# Substitutions in a nanobody modelled against a DUF1934 protein

The binder covered a surface built mainly from β-strands and the loops beside them, where aromatic and aliphatic side chains lay among polar ones. The target was a DUF1934 domain-containing protein from Mycoplasmatota, possibly one domain of a longer chain, and the binder was a 119-residue nanobody. All structures and binding outcomes were computed, and none was checked by experiment.

Target sequence: MRVKFSSLIKSPQSEDQKIAFESKLEKEEEISIDTQEPFTSYTFTNPENKGVLRIEIYNNKALLITEFSTIVLDKEQKHTIEYNTTYGQMFLESSLQLLSKTENEVNIHYSLYTLKGELVGQYFVVLEIEN

Starting nanobody: QVQLAETGGGLVQPGGARTLSCAASESNFRVLILGWYRQAPGKPRELVAEIDLNDGTNYGDSLKGRFTISRDNAANTVNLQMNNLAPEDTALYYCNAIRILPTSQLDYWGQGTQVTVSS

This is the structural model for those sequences.
Amino acid sequence: MRVKFSSLIKSPQSEDQKIAFESKLEKEEEISIDTQEPFTSYTFTNPENKGVLRIEIYNNKALLITEFSTIVLDKEQKHTIEYNTTYGQMFLESSLQLLSKTENEVNIHYSLYTLKGELVGQYFVVLEIEN
Amino acid sequence: QVQLAETGGGLVQPGGARTLSCAASESNFRVLILGWYRQAPGKPRELVAEIDLNDGTNYGDSLKGRFTISRDNAANTVNLQMNNLAPEDTALYYCNAIRILPTSQLDYWGQGTQVTVSS
């Protein structure tokens, strides 16, 4: 099983940026121990930097998990996100605009803000699943 | 891509002060984590100061409050005020910027500016 990952990134006063790659996918149907919620996990590696991505899709929320952060994206509320740097941590605020999932496609549109409310970026993420 | 240019280095007398400045081309500093690092001959590169997207600051342990980082988003610069300089502060000082992406970080480095504290 393989995934085509892409993210279009729109940042204030900057040109749009696109990240795209294809990778081997590990997809699992799981149940959260803590909340009993069913979710689908998508685990794959960025081939350019060897970073592991784990994306968890629930009914009304998604988690984007990397070595630097866990971005919590919730249809009903904004979340404070801890982002880890080499020398410390900082916090951002997430906002989910769109979350959809089909058998072969996941779409996640979200934004990150500073704690002062300044837009850091808008992100348009697509997973295309290839069996 | 972020291109970084440091200015303000040079020869300084002990006890003196100096401000280093770093300018970016092609990108908005307000969305970057910005920092200053230094490397003295025969030593590893070390953190001097870092300022995050919320203007939170972090300083290297050995600086004893003598250095202050600030950003000027209107001028698109990050500055390092250095006070009470001593010979141990002699080093090549580098500007650093980190761009946060959903799946990675992108690090950008300047070429460095030399600060030499005379005896």

Residues are numbered sequentially along each chain, not by an antibody scheme. Each round made two substitutions in the current lead, the best design up to that point, so neither could be judged alone.

## The Met90 patch and the CDR3 site

Round 1 introduced Leu53Tyr/Leu101Val, and the predicted binding outlook was strongly negative. Binder Leu53, in CDR2, had rested against target Met90, Leu92 and Val120, while Leu101, in CDR3, had covered target Ile9 and Ile19. The variant could not be placed reliably on the target. Tyrosine may have crowded the first patch, or the shorter valine may have fallen short of the second.

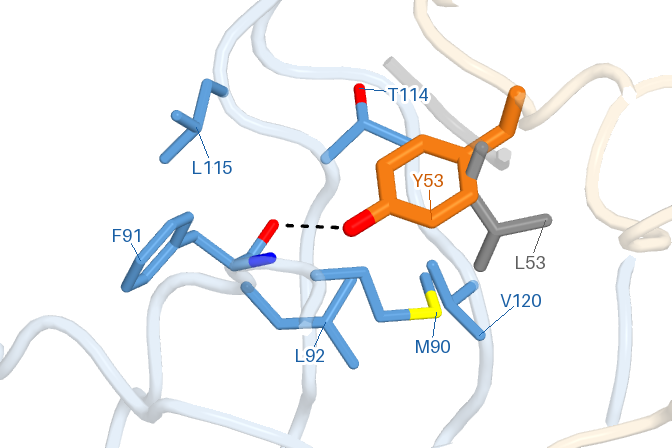
Leu53Tyr near target Met90, Leu92 and Val120, with the old side chain gray, the new one orange and target residues blue. In every panel, a dashed line is a polar contact in that particular model; the description keeps to bonds found in a majority of the models.

In round 2, Ile33Leu/Glu50Tyr kept predicted affinity at about the level of the current lead, and the starting design stayed in place. Leucine at CDR1 position 33 preserved the contact with target Met90 and added Thr85. In CDR2, Glu50 had only grazed target Thr85 and Tyr87, whereas tyrosine lay against Tyr87, which binder Asn96 and Ile98 now also engaged. These extra contacts brought no evident benefit.

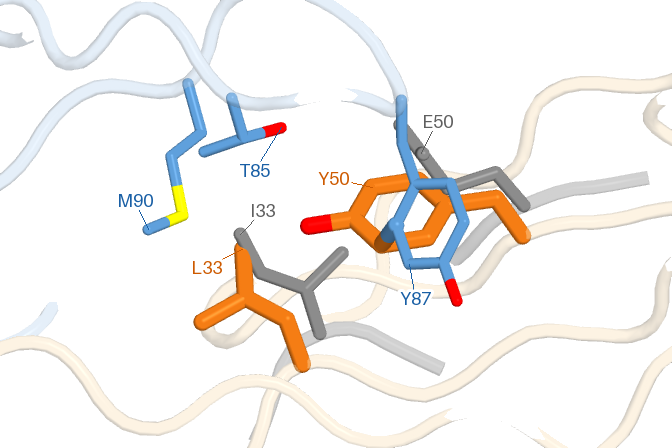
Ile33Leu/Glu50Tyr beside target Thr85, Tyr87 and Met90.

Carrying Asn58Ser/Thr103Leu in round 3, the binder was predicted to bind better, and it became the current lead. Serine gave up the hydrogen bond from CDR2 Asn58 to the backbone of target Tyr87. In CDR3, Thr103 had touched target Phe5 and Leu53, and leucine extended this to Ile55, Leu64 and Thr66. Binder Ile100 left target Met90 but gained a backbone hydrogen bond to Tyr123. Fuller hydrophobic packing may have helped, although the serine could equally have contributed.

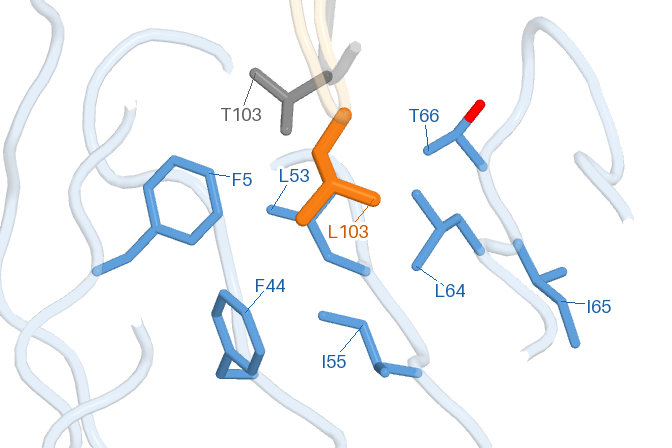
Thr103Leu among target Phe5, Leu53, Ile55, Leu64 and Thr66.

With Ser27Gln/Asp52Ala, in round 4, the complex was expected to be far less stable. CDR1 Ser27 had merely brushed target Gln13 and Ser14, and CDR2 Asp52 had sat against target Met90. No dependable binding mode emerged. Alanine may have removed both that packing and a carboxylate supporting the CDR2 turn, but an effect of the longer glutamine could not be excluded.

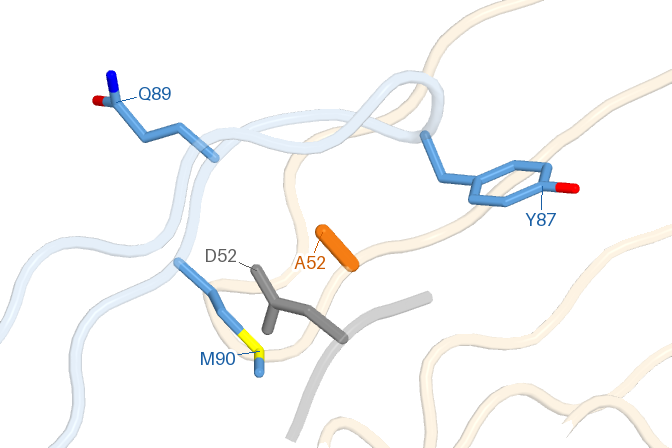
Asp52Ala near target Tyr87, Gln89 and Met90.

In round 5, the binder with Leu53Pro/Leu103Ile roughly matched the current lead in predicted binding and was not retained. Proline kept target Met90 but lost Leu92 and Val120. Isoleucine kept target Phe5, Leu53 and Thr66, exchanging Ile55 and Leu64 for Ile19, while binder Pro102 reached target Ile71 and Leu112. Both sites seemed to accept some reshaping, so lost leucine contacts at binder position 53 were unlikely to explain round 1 by themselves.

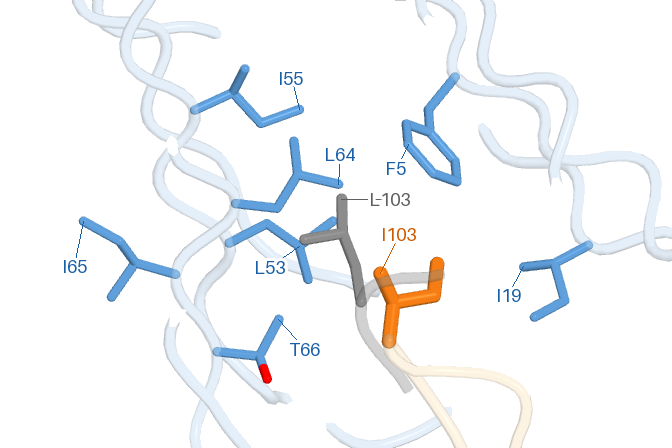
Leu103Ile among target Phe5, Ile19, Leu53 and Thr66.

## Around target Phe68 and Tyr83

In the Asp55Glu/Gln105Glu variant of round 6, modelled recognition of the target was much poorer. CDR2 Asp55 had only skimmed target Lys116 in the current lead, and glutamate found no steady partner. Glu105, in CDR3, preserved the glutamine's contact with target Phe68 and hydrogen bond to Tyr83, and added a backbone hydrogen bond to Asn49. In CDR1, binder Asn28 and Val31 lost their packing against target Gln13 and Pro12. Placing a charge beside aromatic rings may have been costly, but the contacts gave no clear explanation.

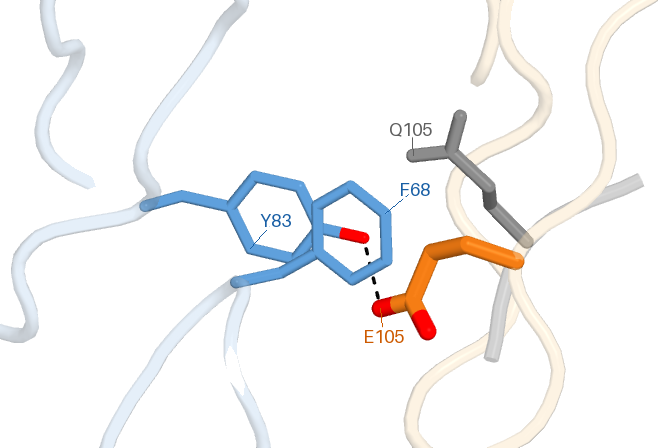
Gln105Glu beside target Phe68 and Tyr83.

For Leu103Thr/Gln105Gly, in round 7, the predicted outlook was positive, and this variant became the current lead. The restored threonine touched target Phe5, Ile19 and Leu53, a smaller patch than leucine had covered. Glycine gave up target Phe68 and Tyr83, but binder Ser104 moved against Phe68 and Ile100 regained target Met90. Removing the side chain at 105 may have let CDR3 settle more comfortably. Leucine at 103 was evidently dispensable here.

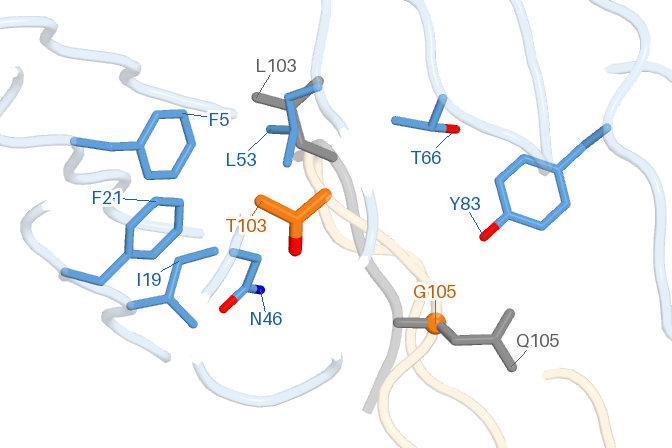
Leu103Thr/Gln105Gly with target Phe5, Ile19, Leu53 and Tyr83.

In round 8, Arg99Lys/Gly105Arg sharply lowered predicted affinity from the current lead's baseline. CDR3 Arg99 had hydrogen-bonded to target Ser11 and leaned on Gln17, whereas lysine made only a hydrogen bond to Gln17. Arg105 reached target Phe68 and bonded to Thr86, yet binder Asn28 lost its hold on target Gln13 and Ser14. Lysine may have been a poor substitute for arginine's broad hydrogen-bonding group, or a side chain at 105 may have disturbed the loop.

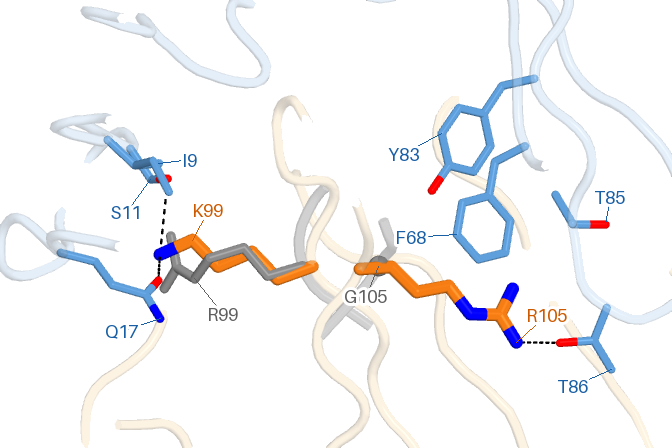
Arg99Lys/Gly105Arg with target Ser11, Gln17, Phe68 and Thr86.

## The Pro12 loop and the neighbouring strands

Carrying Asn28Thr/Pro102Tyr in round 9, the binder was predicted to bind far worse than the current lead. CDR1 Asn28 had hydrogen-bonded to the backbone of target Pro12 and, through its own backbone, to Ser14. Threonine retained only the packing against target Gln13. CDR3 Pro102 had fitted against target Ser7, Ile9, Tyr123 and Val125. Tyrosine kept only Val125 of these and reached toward target Phe5, Leu53 and Leu64, suggesting that its ring did not fit the original site.

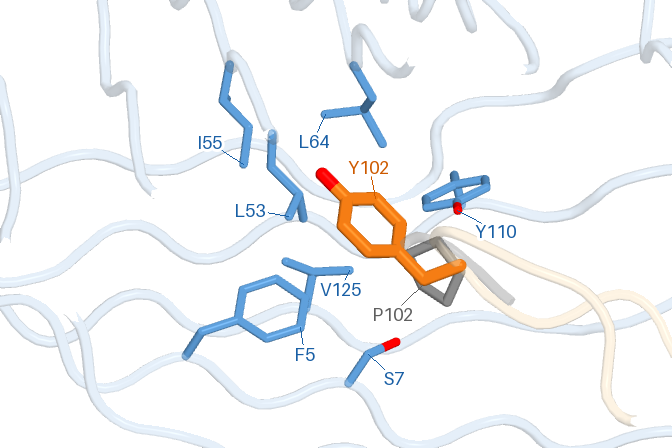
Pro102Tyr among target Phe5, Ser7, Leu53, Leu64 and Val125.

With Arg30Ser/Val31Thr, in round 10, the complex was expected to be about as stable as before, and the current lead was kept. Serine abolished the salt bridge from CDR1 Arg30 to target Glu118. Threonine, similar in shape to valine, stayed against target Val120 and also touched Pro12. The salt bridge appeared to contribute little, as is common for ion pairs exposed to water.

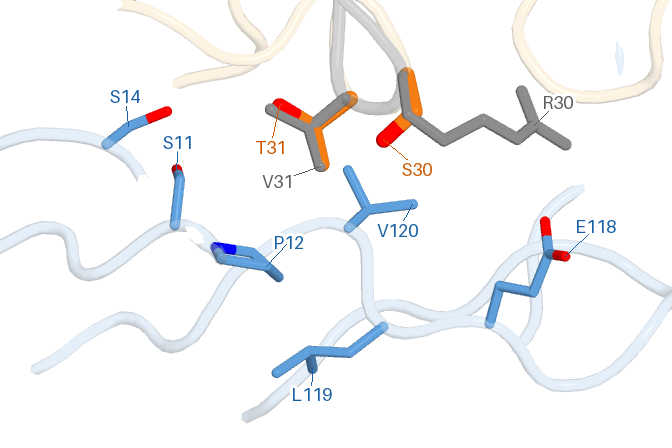
Arg30Ser/Val31Thr near target Pro12, Glu118 and Val120.

In round 11, the binder with Ile33Met/Thr103Ser underperformed the current lead by a wide predicted margin. Binder Ile33 had contacted target Met90, and Thr103 had touched target Phe5, Ile19 and Leu53. The variant's position on the target was too uncertain to assign new contacts. Flexible methionine may have fitted less well than isoleucine or leucine, or serine may have surrendered threonine's packing without a compensating interaction.

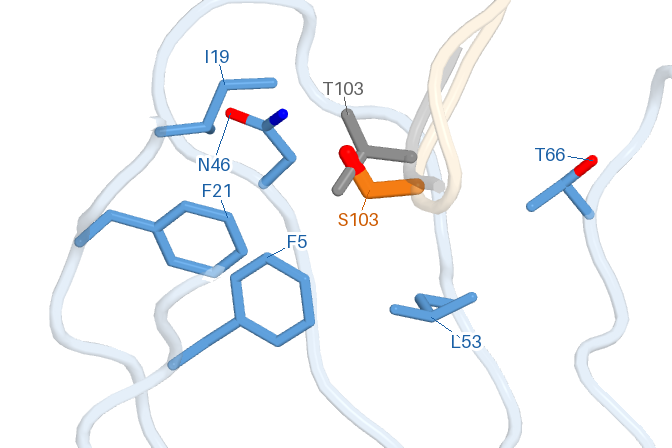
Thr103Ser near target Phe5, Ile19, Asn46 and Leu53.

## Target backbone contacts and the CDR3 tip

In the Ser58Asn/Gly105Tyr variant of round 12, predicted recognition was much poorer than in the current lead. Asparagine restored the hydrogen bond to the backbone of target Tyr87. Tyr105 took over target Phe68 from binder Ser104, while CDR1 lost its bond to target Pro12 and its contact with Val120. As in round 8, replacing Gly105 added local contact but coincided with losses elsewhere, perhaps because the binder had to shift.

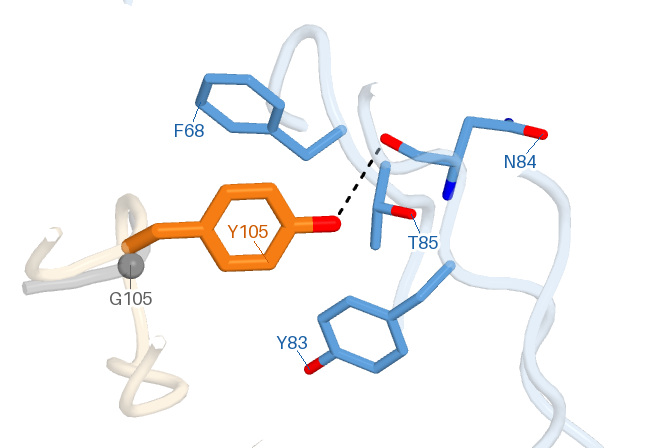
Gly105Tyr beside target Phe68, Tyr83 and Thr85.

For Arg30Lys/Asn54Val, in round 13, the computed binding outlook was strongly negative. Binder Arg30 had paired with target Glu118, and CDR2 Asn54 had hydrogen-bonded to the backbone of target Phe91 and Leu115 while resting against Leu115. No credible placement was obtained. Because round 10 had tolerated loss of the salt bridge, the likelier cause was valine, whose side chain cannot form hydrogen bonds.

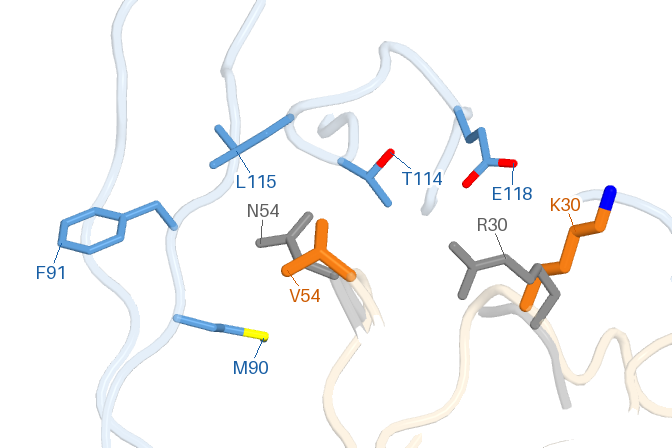
Arg30Lys/Asn54Val laid onto the earlier design's pose, near target Phe91, Leu115 and Glu118.

In round 14, Asn28Leu/Pro102Leu greatly lowered predicted affinity relative to the current lead. Leu28 touched target Ser14 but made neither of the asparagine's hydrogen bonds. Leu102 abandoned all the proline's partners for target Phe5, Leu53 and Leu64, resembling the tyrosine of round 9. Both rounds had removed Asn28 and enlarged residue 102, so the two possible causes remained inseparable.

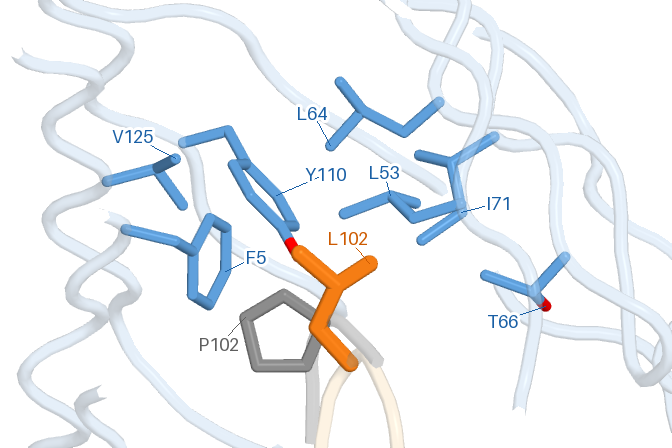
Pro102Leu among target Phe5, Leu53, Leu64 and Val125.

Carrying Ile33Val/Asn54Ser in round 15, the binder was predicted to bind far worse, with no well-defined position on the target. Valine shortened the side chain that had met target Met90. Serine, although polar, was probably too short to span the backbone of target Phe91 and Leu115 as the asparagine amide had. This agreed with round 13, though the valine may have shared responsibility.

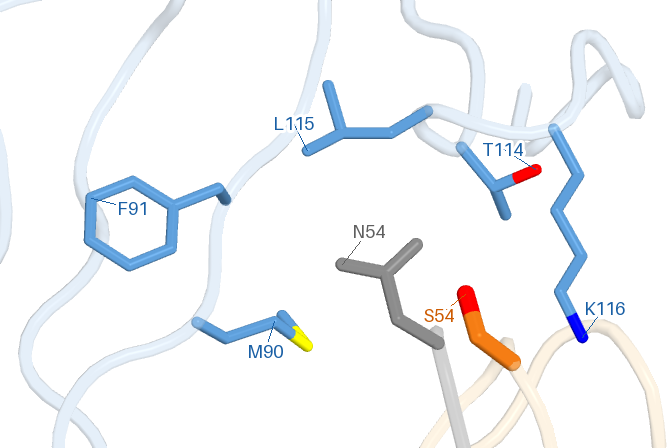
Asn54Ser near target Phe91, Thr114 and Leu115.

With Pro102Ser/Thr103Asp, in round 16, the complex was expected to be more stable, and the variant became the current lead. Ser102 replaced the proline's packing with hydrogen bonds to target Ser7 and Tyr110. Asp103 exchanged the threonine's hydrophobic contacts for a hydrogen bond to target Asn46. Binder Arg99 also gained bonds to the backbone of target Ile9 and Glu15, although Ile100 and Ser104 lost target Met90 and Phe68. Short polar side chains apparently suited this largely hydrophobic site when each found a partner.

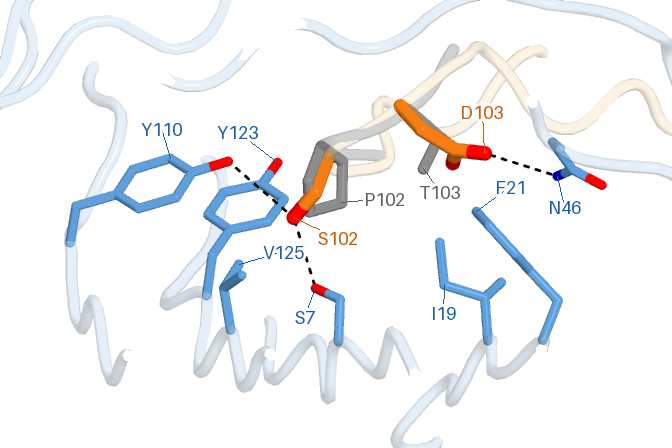
Pro102Ser/Thr103Asp with target Ser7, Asn46 and Tyr110.

In round 17, the binder with Asp52Tyr/Ile100Met fell far short of the current lead in predicted binding. Binder Asp52 had contacted target Met90, while CDR3 Ile100 had lain against target Tyr83 and bonded through its backbone to Tyr123. The complex could not be modelled with confidence. Together with round 4, this suggested that position 52 needed aspartate's size or polarity, although methionine may also have loosened CDR3.

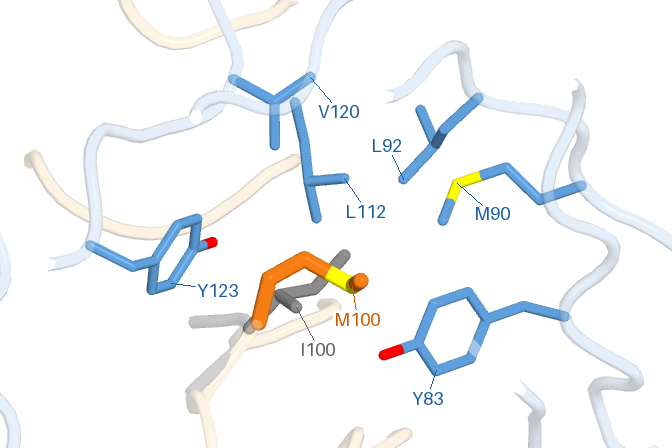
Ile100Met among target Tyr83, Met90 and Tyr123.

In the Asn54Arg/Arg99Trp variant of round 18, predicted recognition was far poorer than in the current lead, and no reliable binding mode remained. Arginine was probably too long to reproduce the bonds from binder Asn54 to the backbone of target Phe91 and Leu115. Tryptophan was unlikely to replace those from binder Arg99 to target Ile9, Ser11 and Glu15. Either loss might have sufficed.

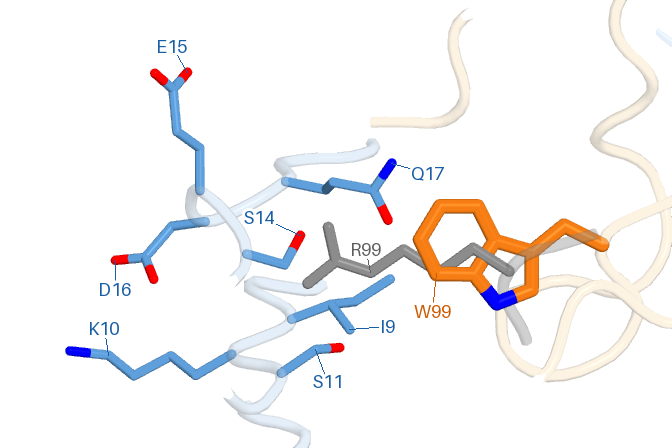
Arg99Trp near target Ile9, Ser11, Glu15 and Gln17.

## The whole interface

The best design was that of round 16, carrying Asn58Ser/Pro102Ser/Thr103Asp/Gln105Gly. It was predicted to bind far better than the starting nanobody, and its interface was modelled with confidence.

Final nanobody: QVQLAETGGGLVQPGGARTLSCAASESNFRVLILGWYRQAPGKPRELVAEIDLNDGTSYGDSLKGRFTISRDNAANTVNLQMNNLAPEDTALYYCNAIRILSDSGLDYWGQGTQVTVSS

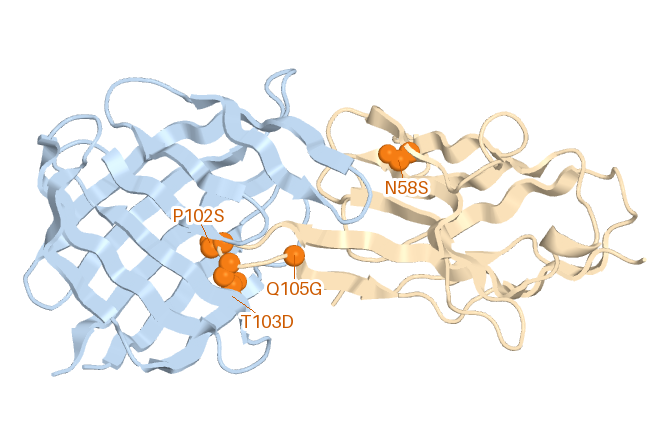
The whole final complex, with the target pale blue, the binder pale orange and the side chains that differ from the start as orange spheres.

The predictions favored a binder that combined hydrophobic packing with hydrogen bonds to the target's backbone. Binder Ile33, Asp52 and Leu53 surrounded target Met90, Ile100 met target Tyr83, and Leu101 covered target Ile9 and Ile19. Framework Tyr37 and Leu47 rested on target Tyr87. The apparent polar anchors were the amides of binder Asn28 and Asn54 and the guanidinium of Arg99. Every variant that replaced one of these, or Asp52, fared far worse, though always with a second substitution present.

In CDR3, the predictions favored small hydrogen-bonding residues, with Ser102 facing target Ser7 and Tyr110 and Asp103 facing target Asn46, along with glycine at 105. Binder positions 30, 31 and 50 appeared more permissive, and Ser58 sufficed without a hydrogen bond. The predictions argued against enlarging residue 102, replacing Gly105 with a bulky side chain, or adding local contacts at the expense of the anchors.